The target is a VRR-NUC domain-containing protein from Actinomycetes. Its site is a largely hydrophobic stretch of beta strands, flanked by helices and loops that carry charged side chains.

Target sequence: MSAWVRRNTAVESDVEKHLLAACRQAGFLCLKFTSPARSGVPDRALITKAATVFVELKRPGQTPRRQQEEMQKKMRRAGAVVANASTVAEVEALVDELVSFNENCPTLHETGLGS

The starting design, an 89-residue minibinder: SEEEERAVRALAQAPPYREVPAFVYVLLDDDAEELEAEGGDDETIERVAAAFRFEPDEDEELDEDQEAQLVAVNDFIRFLIRAYLRARR

Predicted structure:
């Protein structure tokens, strides 16, 4: 395996390892998703008390393919929460937002509006 | 079965899994032709459903609650996939 491939894998691994560590600290379950489907499927599911978020991890500088973007739009319209992250900072922002969501609204389904 | 349907309905209302049906159904709808549950018999449907799973990373250690969450979400998505494929028969 060439040094270039190993370096790229390490950078992607750093973002992924940071996601796992942040989820561990927050008490979130970070799972890989395995599927025979071939279209732009998010890599990860973060299971929390208040929500499940699907996350696509991208290498820095990688652009989403058109099919991936369309898949994510369909999922969001149907009610799924889908995020993209390609840097440690984006991972931290995502997890921080999810922690805040869990702290403020762990069961927002019953917000007292009754409908 | 009815027991499975009741369990799925309860999970679909639970905050941690409420978003999962949207993810699964859109995925199946987008790739339905390529997945082809040909013949549509129960054995084929089970084989296709079994190919979808959430897994922890190999070096992750899950506590008992997390192990239960993992089992629950995988049972849930497989039920959703079976229901979708049966509806297409």
């Amino acid at each position: 395996m060439s040094a270039w491939v190993r370096r790229n894998t390490a950078v992607e691994s750093d973002v992924e390892k940071h996601l796992l560590a942040a989820c561990r600290q927050a008490g979130f379950l970070c799972l890989k998703f395995t599927s025979p489907a071939r279209s732009g499927v998010p890599d990860r599911a973060l299971i929390t008390k208040a929500a499940t978020v699907f996350v696509e991890l991208k290498r820095p500088g990688q652009t989403p393919r058109r099919q991936q973007e369309e898949m994510q739009k369909k999922m969001r319209r149907a009610g799924a929460v889908v995020a993209n992250a390609s840097t440690v900072a984006e991972v931290e922002a995502l997890v921080d937002e999810l922690v805040s969501f869990n702290e403020n609204c762990p069961t927002l389904h019953e917000t007292g509006l009754g409908s | 079965s009815e027991e499975e349907e009741r369990a799925v309905r309860a999970l679909a209302q639970a905050p941690p899994y409420r978003e999962v049906p949207a993810f699964v159904y859109v995925l199946l709808d987008d790739d339905a032709e390529e997945l082809e549950a040909e013949g549509g018999d129960d054995e084929t449907i089970e084989r296709v459903a079994a190919a979808f799973r959430f897994e922890p990373d190999e070096d992750e250690e899950l506590d008992e609650d997390q192990e239960a969450q993992l089992v629950a979400v995988n049972d849930f998505i497989r039920f959703l996939i079976r229901a979708y494929l049966r509806a297409r028969r």

All structures and binding outcomes here are computed from modelled interfaces, not measured.

The binder's second helix lies across target F33, T52 and M75. A long binder loop, around positions 52 to 62, runs beside target L31 to T34, and the fourth helix covers target L29, L31 and I47. Each candidate is compared with the baseline, the best design so far, and substitutions are always in the binder.

If the binder is given R to T at position 18, it is predicted to bind no differently. This second-helix arginine only grazes target A50, and threonine makes no lasting contact, so there seems little to lose. The baseline stays.

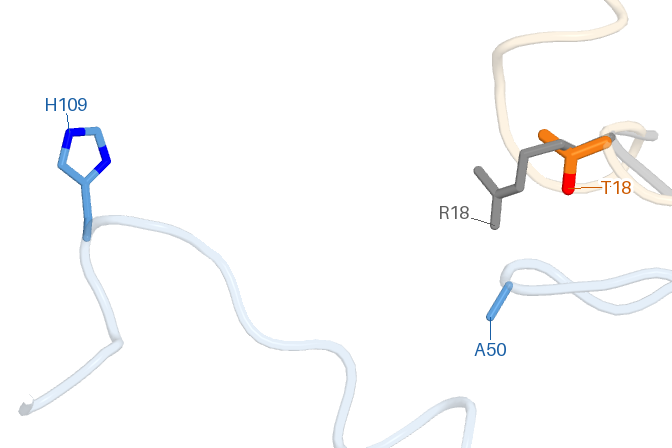
R to T at position 18 near target A50 and H109, with the old side chain gray, the new one orange and target residues blue. In every panel, a dashed line is a polar contact in that particular model; the description keeps to bonds found in a majority of the models.

The next candidate combines R to A at position 18, A to Y at 22 and F to L at 54, and is predicted to fall behind the baseline. The loop's phenylalanine rests on target L31, F33, A45 and F54, while leucine no longer reaches target F54. Tyrosine, in the second helix, keeps target A78 and G79 but loses A80, and A18 touches nothing. A less well filled hydrophobic patch is a plausible cause, though the substitutions cannot be separated.

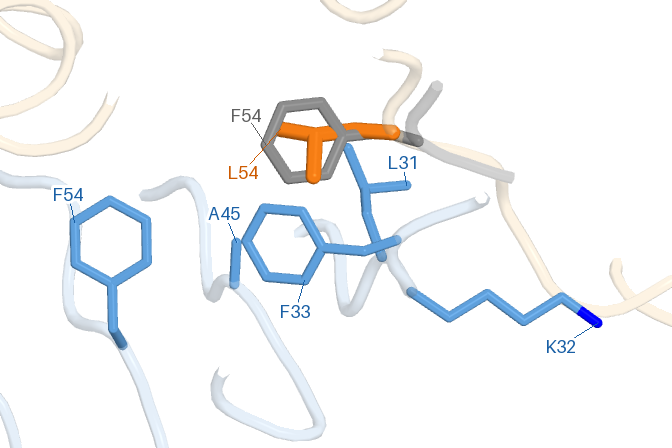
F to L at position 54, with target L31, F33, A45 and F54.

E to D at position 55 is predicted to be neutral for binding and is not kept. The shorter side chain gives up a hydrogen bond to target T34, but the backbone still pairs with target K32. This suggests that the main chain does the important work here.

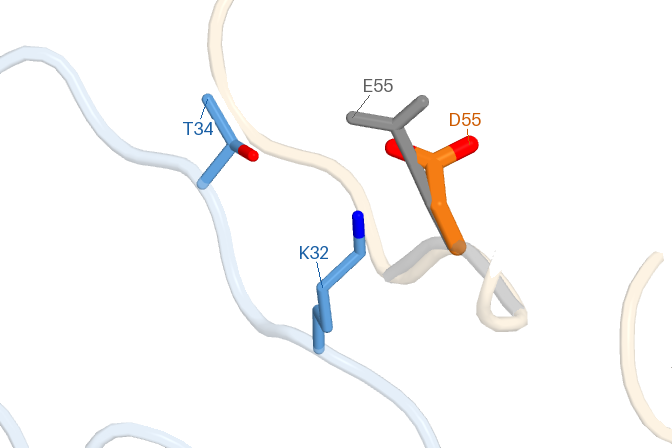
E to D at position 55, beside target K32 and T34.

Introduced together, A to S at position 22, R to H at 53, L to G at 62 and Q to Y at 66 produce a large predicted loss. Glycine removes the loop's contact with target L29, and serine hydrogen-bonds to the backbone of target A78 but leaves G79 and A80. Binder D30 also loses its salt bridge to target K74. H53 keeps the backbone bond to target T34, and Y66 adds target L31, evidently without making up the difference.

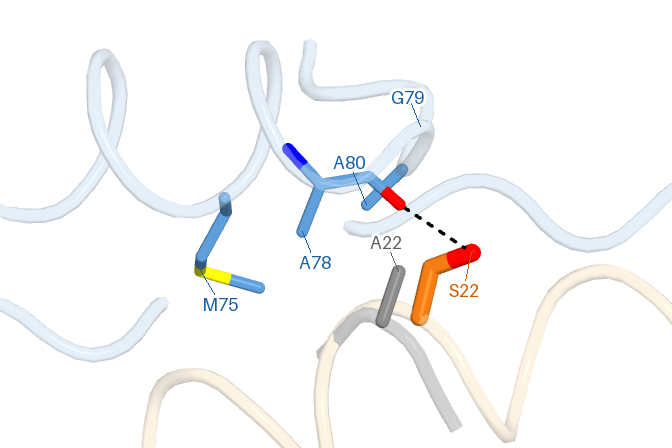
A to S at position 22, with target A78, G79 and A80.

With R to K at position 18, D to G at 31, F to S at 54 and E to N at 55, the binder is predicted to bind worse. Small, polar serine keeps target L31 and F33 but not A45 or F54. Glycine loses target A37, lysine makes no stable contact, and asparagine retains only the backbone bond to target K32. Shrinking position 54 is again a suspect.

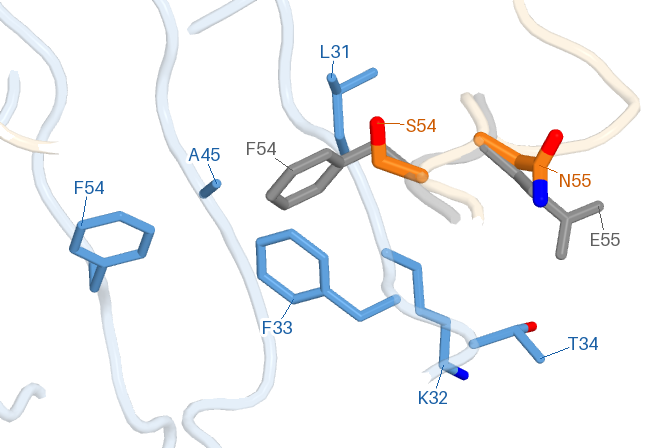
F to S at position 54 and E to N at 55, along target L31 to T34.

For R to S at position 18, F to Q at 52, F to T at 54 and E to M at 60, the prediction is a steep regression. Threonine covers only target L31 and F33, glutamine keeps target S35 but loses P36, and methionine cannot form the salt bridge that binder E60 makes with target R24. S18 sits clear of the target. Weakening the loop at several points probably adds up.

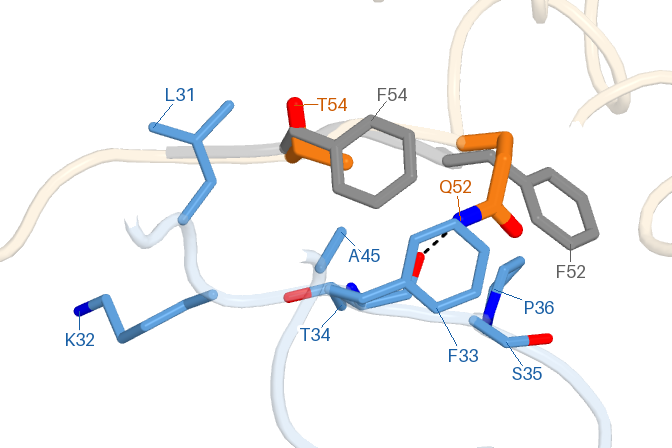
F to T at position 54 and F to Q at 52, with target L31, F33, S35 and P36.

The combination of E to R at position 19, D to M at 30 and E to P at 55 is predicted to be strongly unfavorable. The modelled complex is too uncertain to give new contacts. In the baseline, E19 hydrogen-bonds to the backbone of target T52, D30 pairs with target K74, and E55 bonds to the backbone of target K32. Charge reversal, charge removal and proline's missing amide hydrogen could each disrupt one of these.

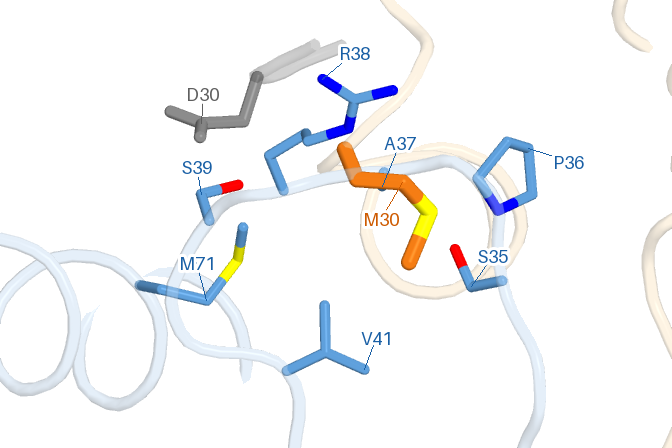
D to M at position 30, laid onto the earlier design's pose, near target R38, V41 and M71.

Introduced into the baseline, V to A at position 26, F to I at 52, D to E at 57 and Q to L at 69 produce a large computed loss. Alanine still meets target K74 and M75, but with less bulk. Glutamate keeps the salt bridge to target R44, loses K32 and remains near the like-charged target E16. Isoleucine shifts from target S35 and P36 to F33, and leucine settles against target L29. These contacts do not clearly explain so large a drop.

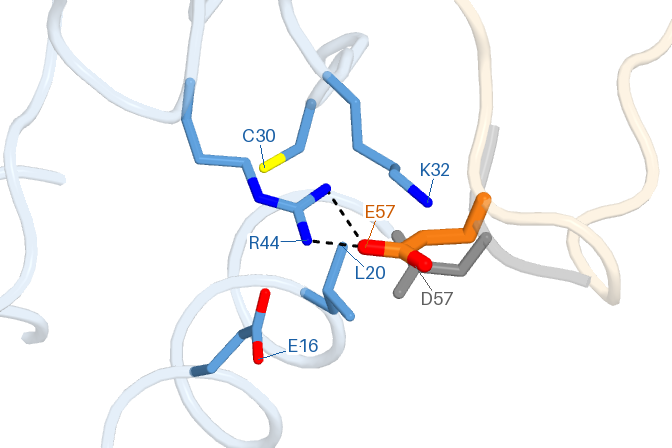
D to E at position 57, among target E16, L20, K32 and R44.

Given R to Y at position 18, F to Y at 23 and E to R at 55, the binder is expected to bind about as well as before. Y23 keeps the ring's contacts with target F33, P42, F54 and M75, and Y18 makes none. R55 preserves the bonds to target K32 and T34, despite placing positive charge near that lysine. The starting design remains the baseline.

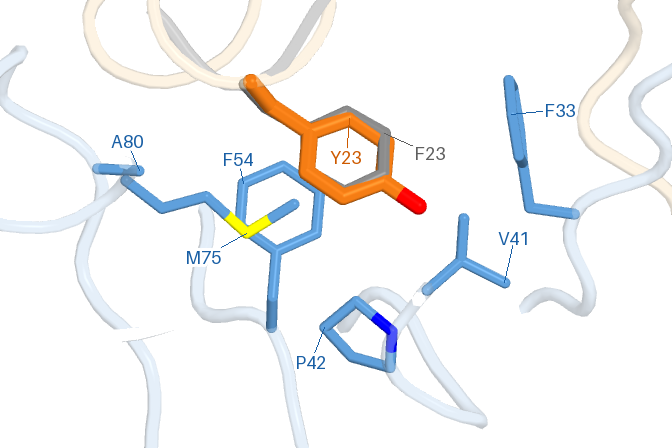
F to Y at position 23, with target F33, P42, F54 and M75.

For F to L at position 52 alone, the prediction is an improvement. Phenylalanine lies against the target's S35 and P36 loop, whereas leucine turns to target F33. Binder F23 and L27 also gain target V41. The smaller side chain appears to join the hydrophobic cluster around target F33, and this candidate becomes the baseline.

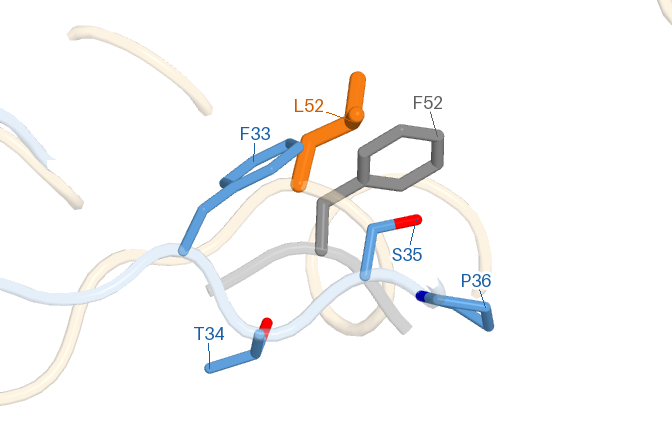
F to L at position 52, with target F33, S35 and P36.

V to W at position 26 is predicted to be strongly unfavorable. Valine fits against K74 and M75 of the target helix, while tryptophan trades M75 for A78. Nearby, binder A22, F23 and L27 lose target G79, V41 and F33 respectively. The bulky ring probably pushes the second helix out of its seat.

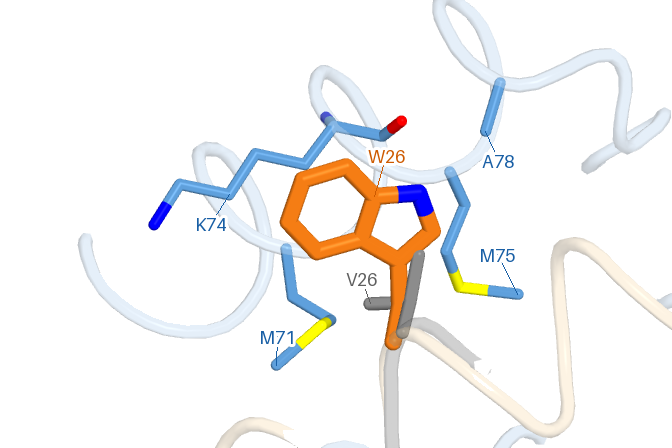
V to W at position 26, facing target K74, M75 and A78.

Introduced together, P to G at position 16, D to W at 30 and A to P at 50 produce a predicted loss. Glycine, just before the second helix, adds a backbone bond to target K49 but gives up proline's packing against target I47 and A51. Tryptophan spreads over target Q67, E70, M71 and K74 at the cost of a salt bridge, which in this baseline goes to target R38. P50 loses a faint contact with target T34. Covering new surface does not guarantee a better design.

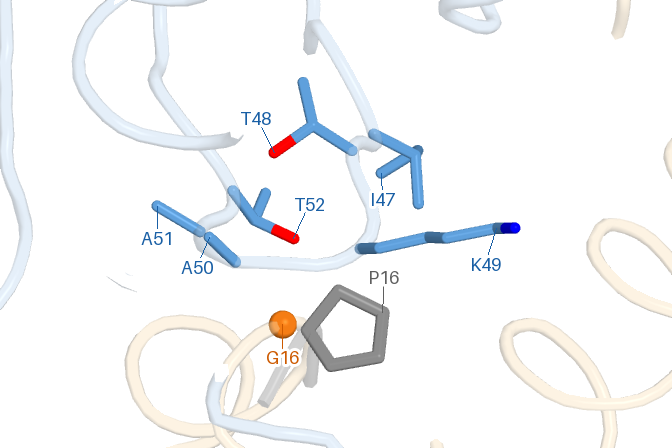
P to G at position 16, beside target I47, K49, A51 and T52.

If the binder is given Y to F at position 25, it is predicted to bind no differently. Although the position belongs to the second helix, neither ring holds a contact with the target. The baseline is unchanged.

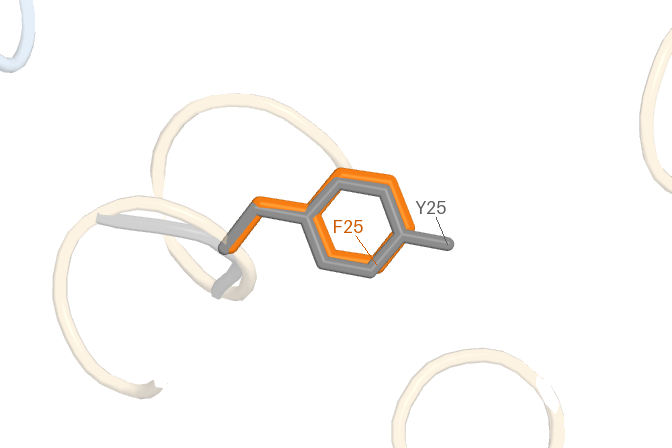
Y to F at position 25, with no target residue close enough to draw.

A candidate with A to E at position 51, D to P at 57, V to T at 73 and L to I at 85 is predicted to improve on the baseline. Proline gives up the salt bridge to target R44, but removes the negative charge near target E16 and rests on target L20 and C30. E51 loses a backbone bond to target S35, T73 keeps target I47, and I85 makes no contact. Relief of repulsion may contribute, although no candidate isolates it. All four substitutions are carried forward.

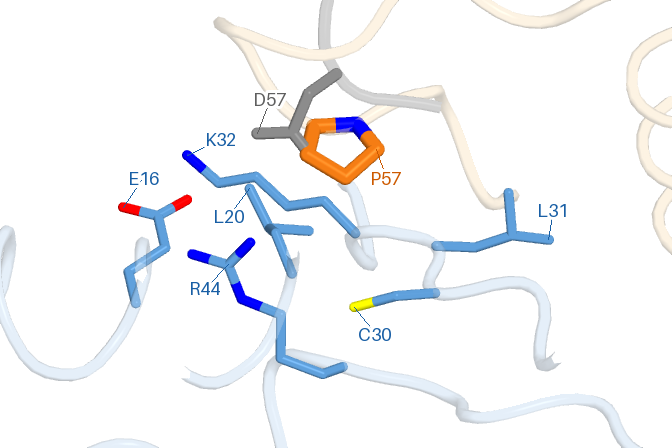
D to P at position 57, with target E16, L20, C30 and R44.

The set of A to K at position 22, R to V at 53 and P to I at 57 is predicted to be unfavorable. Lysine keeps alanine's partners, and isoleucine extends to target E16, L31, K32 and R44. However, valine loses some hydrogen bonding to target T34, and binder P16 loses its backbone pairing with target T52. The larger side chains may crowd the interface.

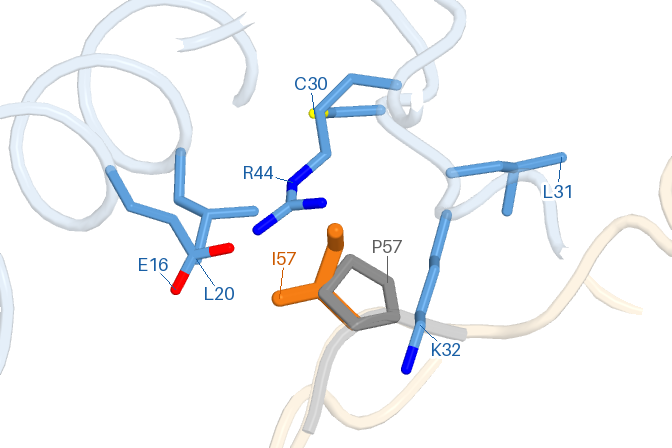
P to I at position 57, among target E16, L20, C30, K32 and R44.

Introduced into the baseline, F to Q at position 23, R to T at 53, F to H at 54 and P to V at 57 produce a large predicted loss, with no reliable placement of the binder. In the baseline, both phenylalanines press on target F33 and F54, R53 bonds to target T34, and P57 rests on target L20 and C30. Making both aromatic residues more polar plausibly undermines the hydrophobic center.

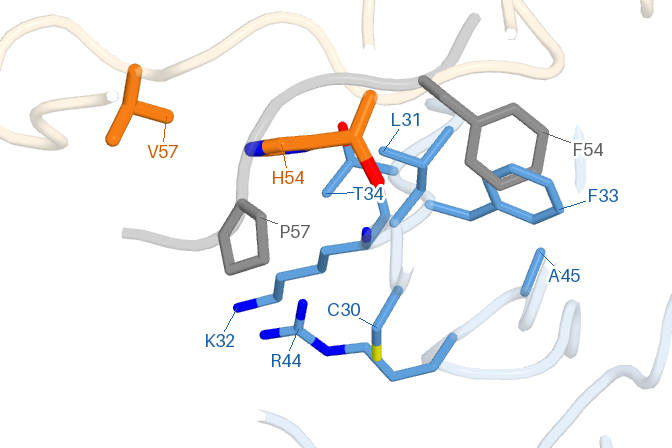
F to H at position 54 and P to V at 57, near target C30, L31, F33 and A45.

With E to S at position 19, the binder is predicted to bind worse. Serine still hydrogen-bonds to the backbone of target T52 but no longer packs against target A51, and binder P16 slips off target I47. Glutamate's length seems to matter alongside its hydrogen bond.

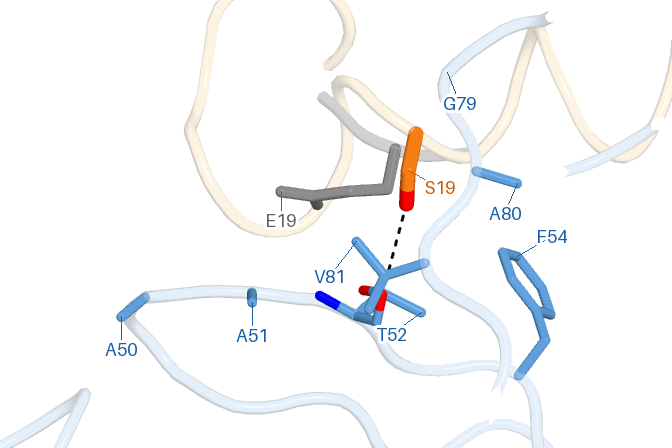
E to S at position 19, near target A51 and T52.

For R to N at position 18, E to F at 19 and L to F at 27, the prediction is a marked regression. N18 only brushes target T52. F19 touches that residue but cannot hydrogen-bond to it through its side chain, and binder P16 and V20 also lose interactions with it. F27 gains target R38 while losing M71. The start of the second helix appears to loosen.

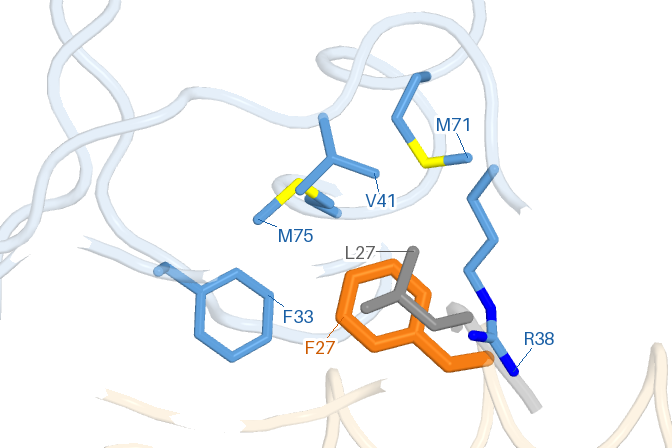
L to F at position 27, with target F33, R38, V41, M71 and M75.

Together, L to I at position 52, E to N at 55 and L to F at 62 are predicted to be favorable, and all are kept. Isoleucine stays on target F33, and asparagine drops target T34 while keeping the backbone bond to K32. Leucine at 62 only skims target L29, whereas phenylalanine covers both L29 and L31. That added hydrophobic packing is a plausible source of the gain, but is not tested alone. I52 and N55 also appear in earlier losing candidates, showing how a group's outcome can mislead about its members.

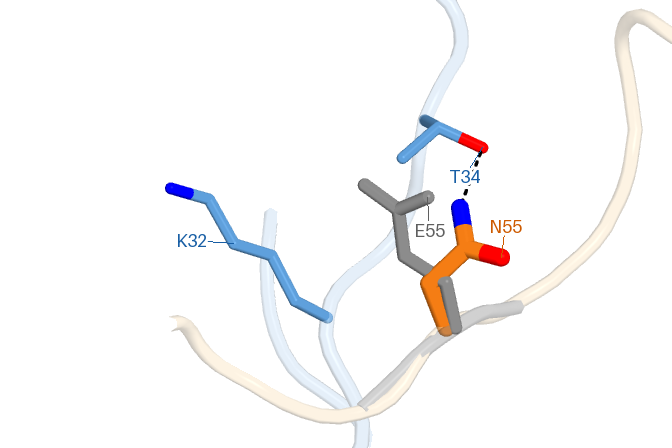
E to N at position 55, beside target K32 and T34.

This candidate is the best overall, predicted to bind far better than the starting design through a confidently modelled interface. It carries E51, I52, N55, P57, F62, T73 and I85.

Final sequence: SEEEERAVRALAQAPPYREVPAFVYVLLDDDAEELEAEGGDDETIERVAAEIRFNPPEDEEFDEDQEAQLVATNDFIRFLIRAYIRARR

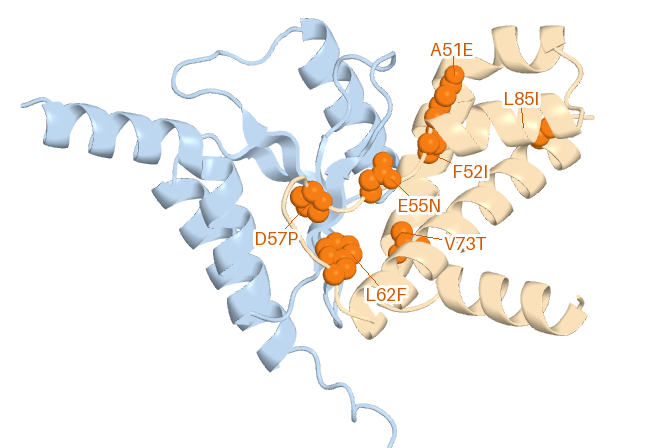
The final complex, with the target pale blue, the binder pale orange and side chains that differ from the start as orange spheres.

The predictions favor a binder built around target F33 and its hydrophobic neighbors. That means aromatic rings at binder positions 23 and 54, leucine or isoleucine at 52, and moderate aliphatic side chains at 26 and 27. Binder P57 and F62 extend the packing toward target L20, L29 and L31, though both arrive with other substitutions.

Around this center, the predictions favor binder P16 and E19 against target T52, and loop backbone bonds from positions 53 and 55 to target T34 and K32. Acidic residues at binder 30, 31 and 60 complement target K74, R38 and R24. Binder positions 18 and 25, and the side chain at 55, appear more tolerant.

The clearest things to avoid are tryptophan at binder position 26 and shortening E19 to serine. With less certainty, the predictions also disfavor smaller or polar residues at 54, glycine at 16 or 62, proline at 55, and negative charge beside target E16.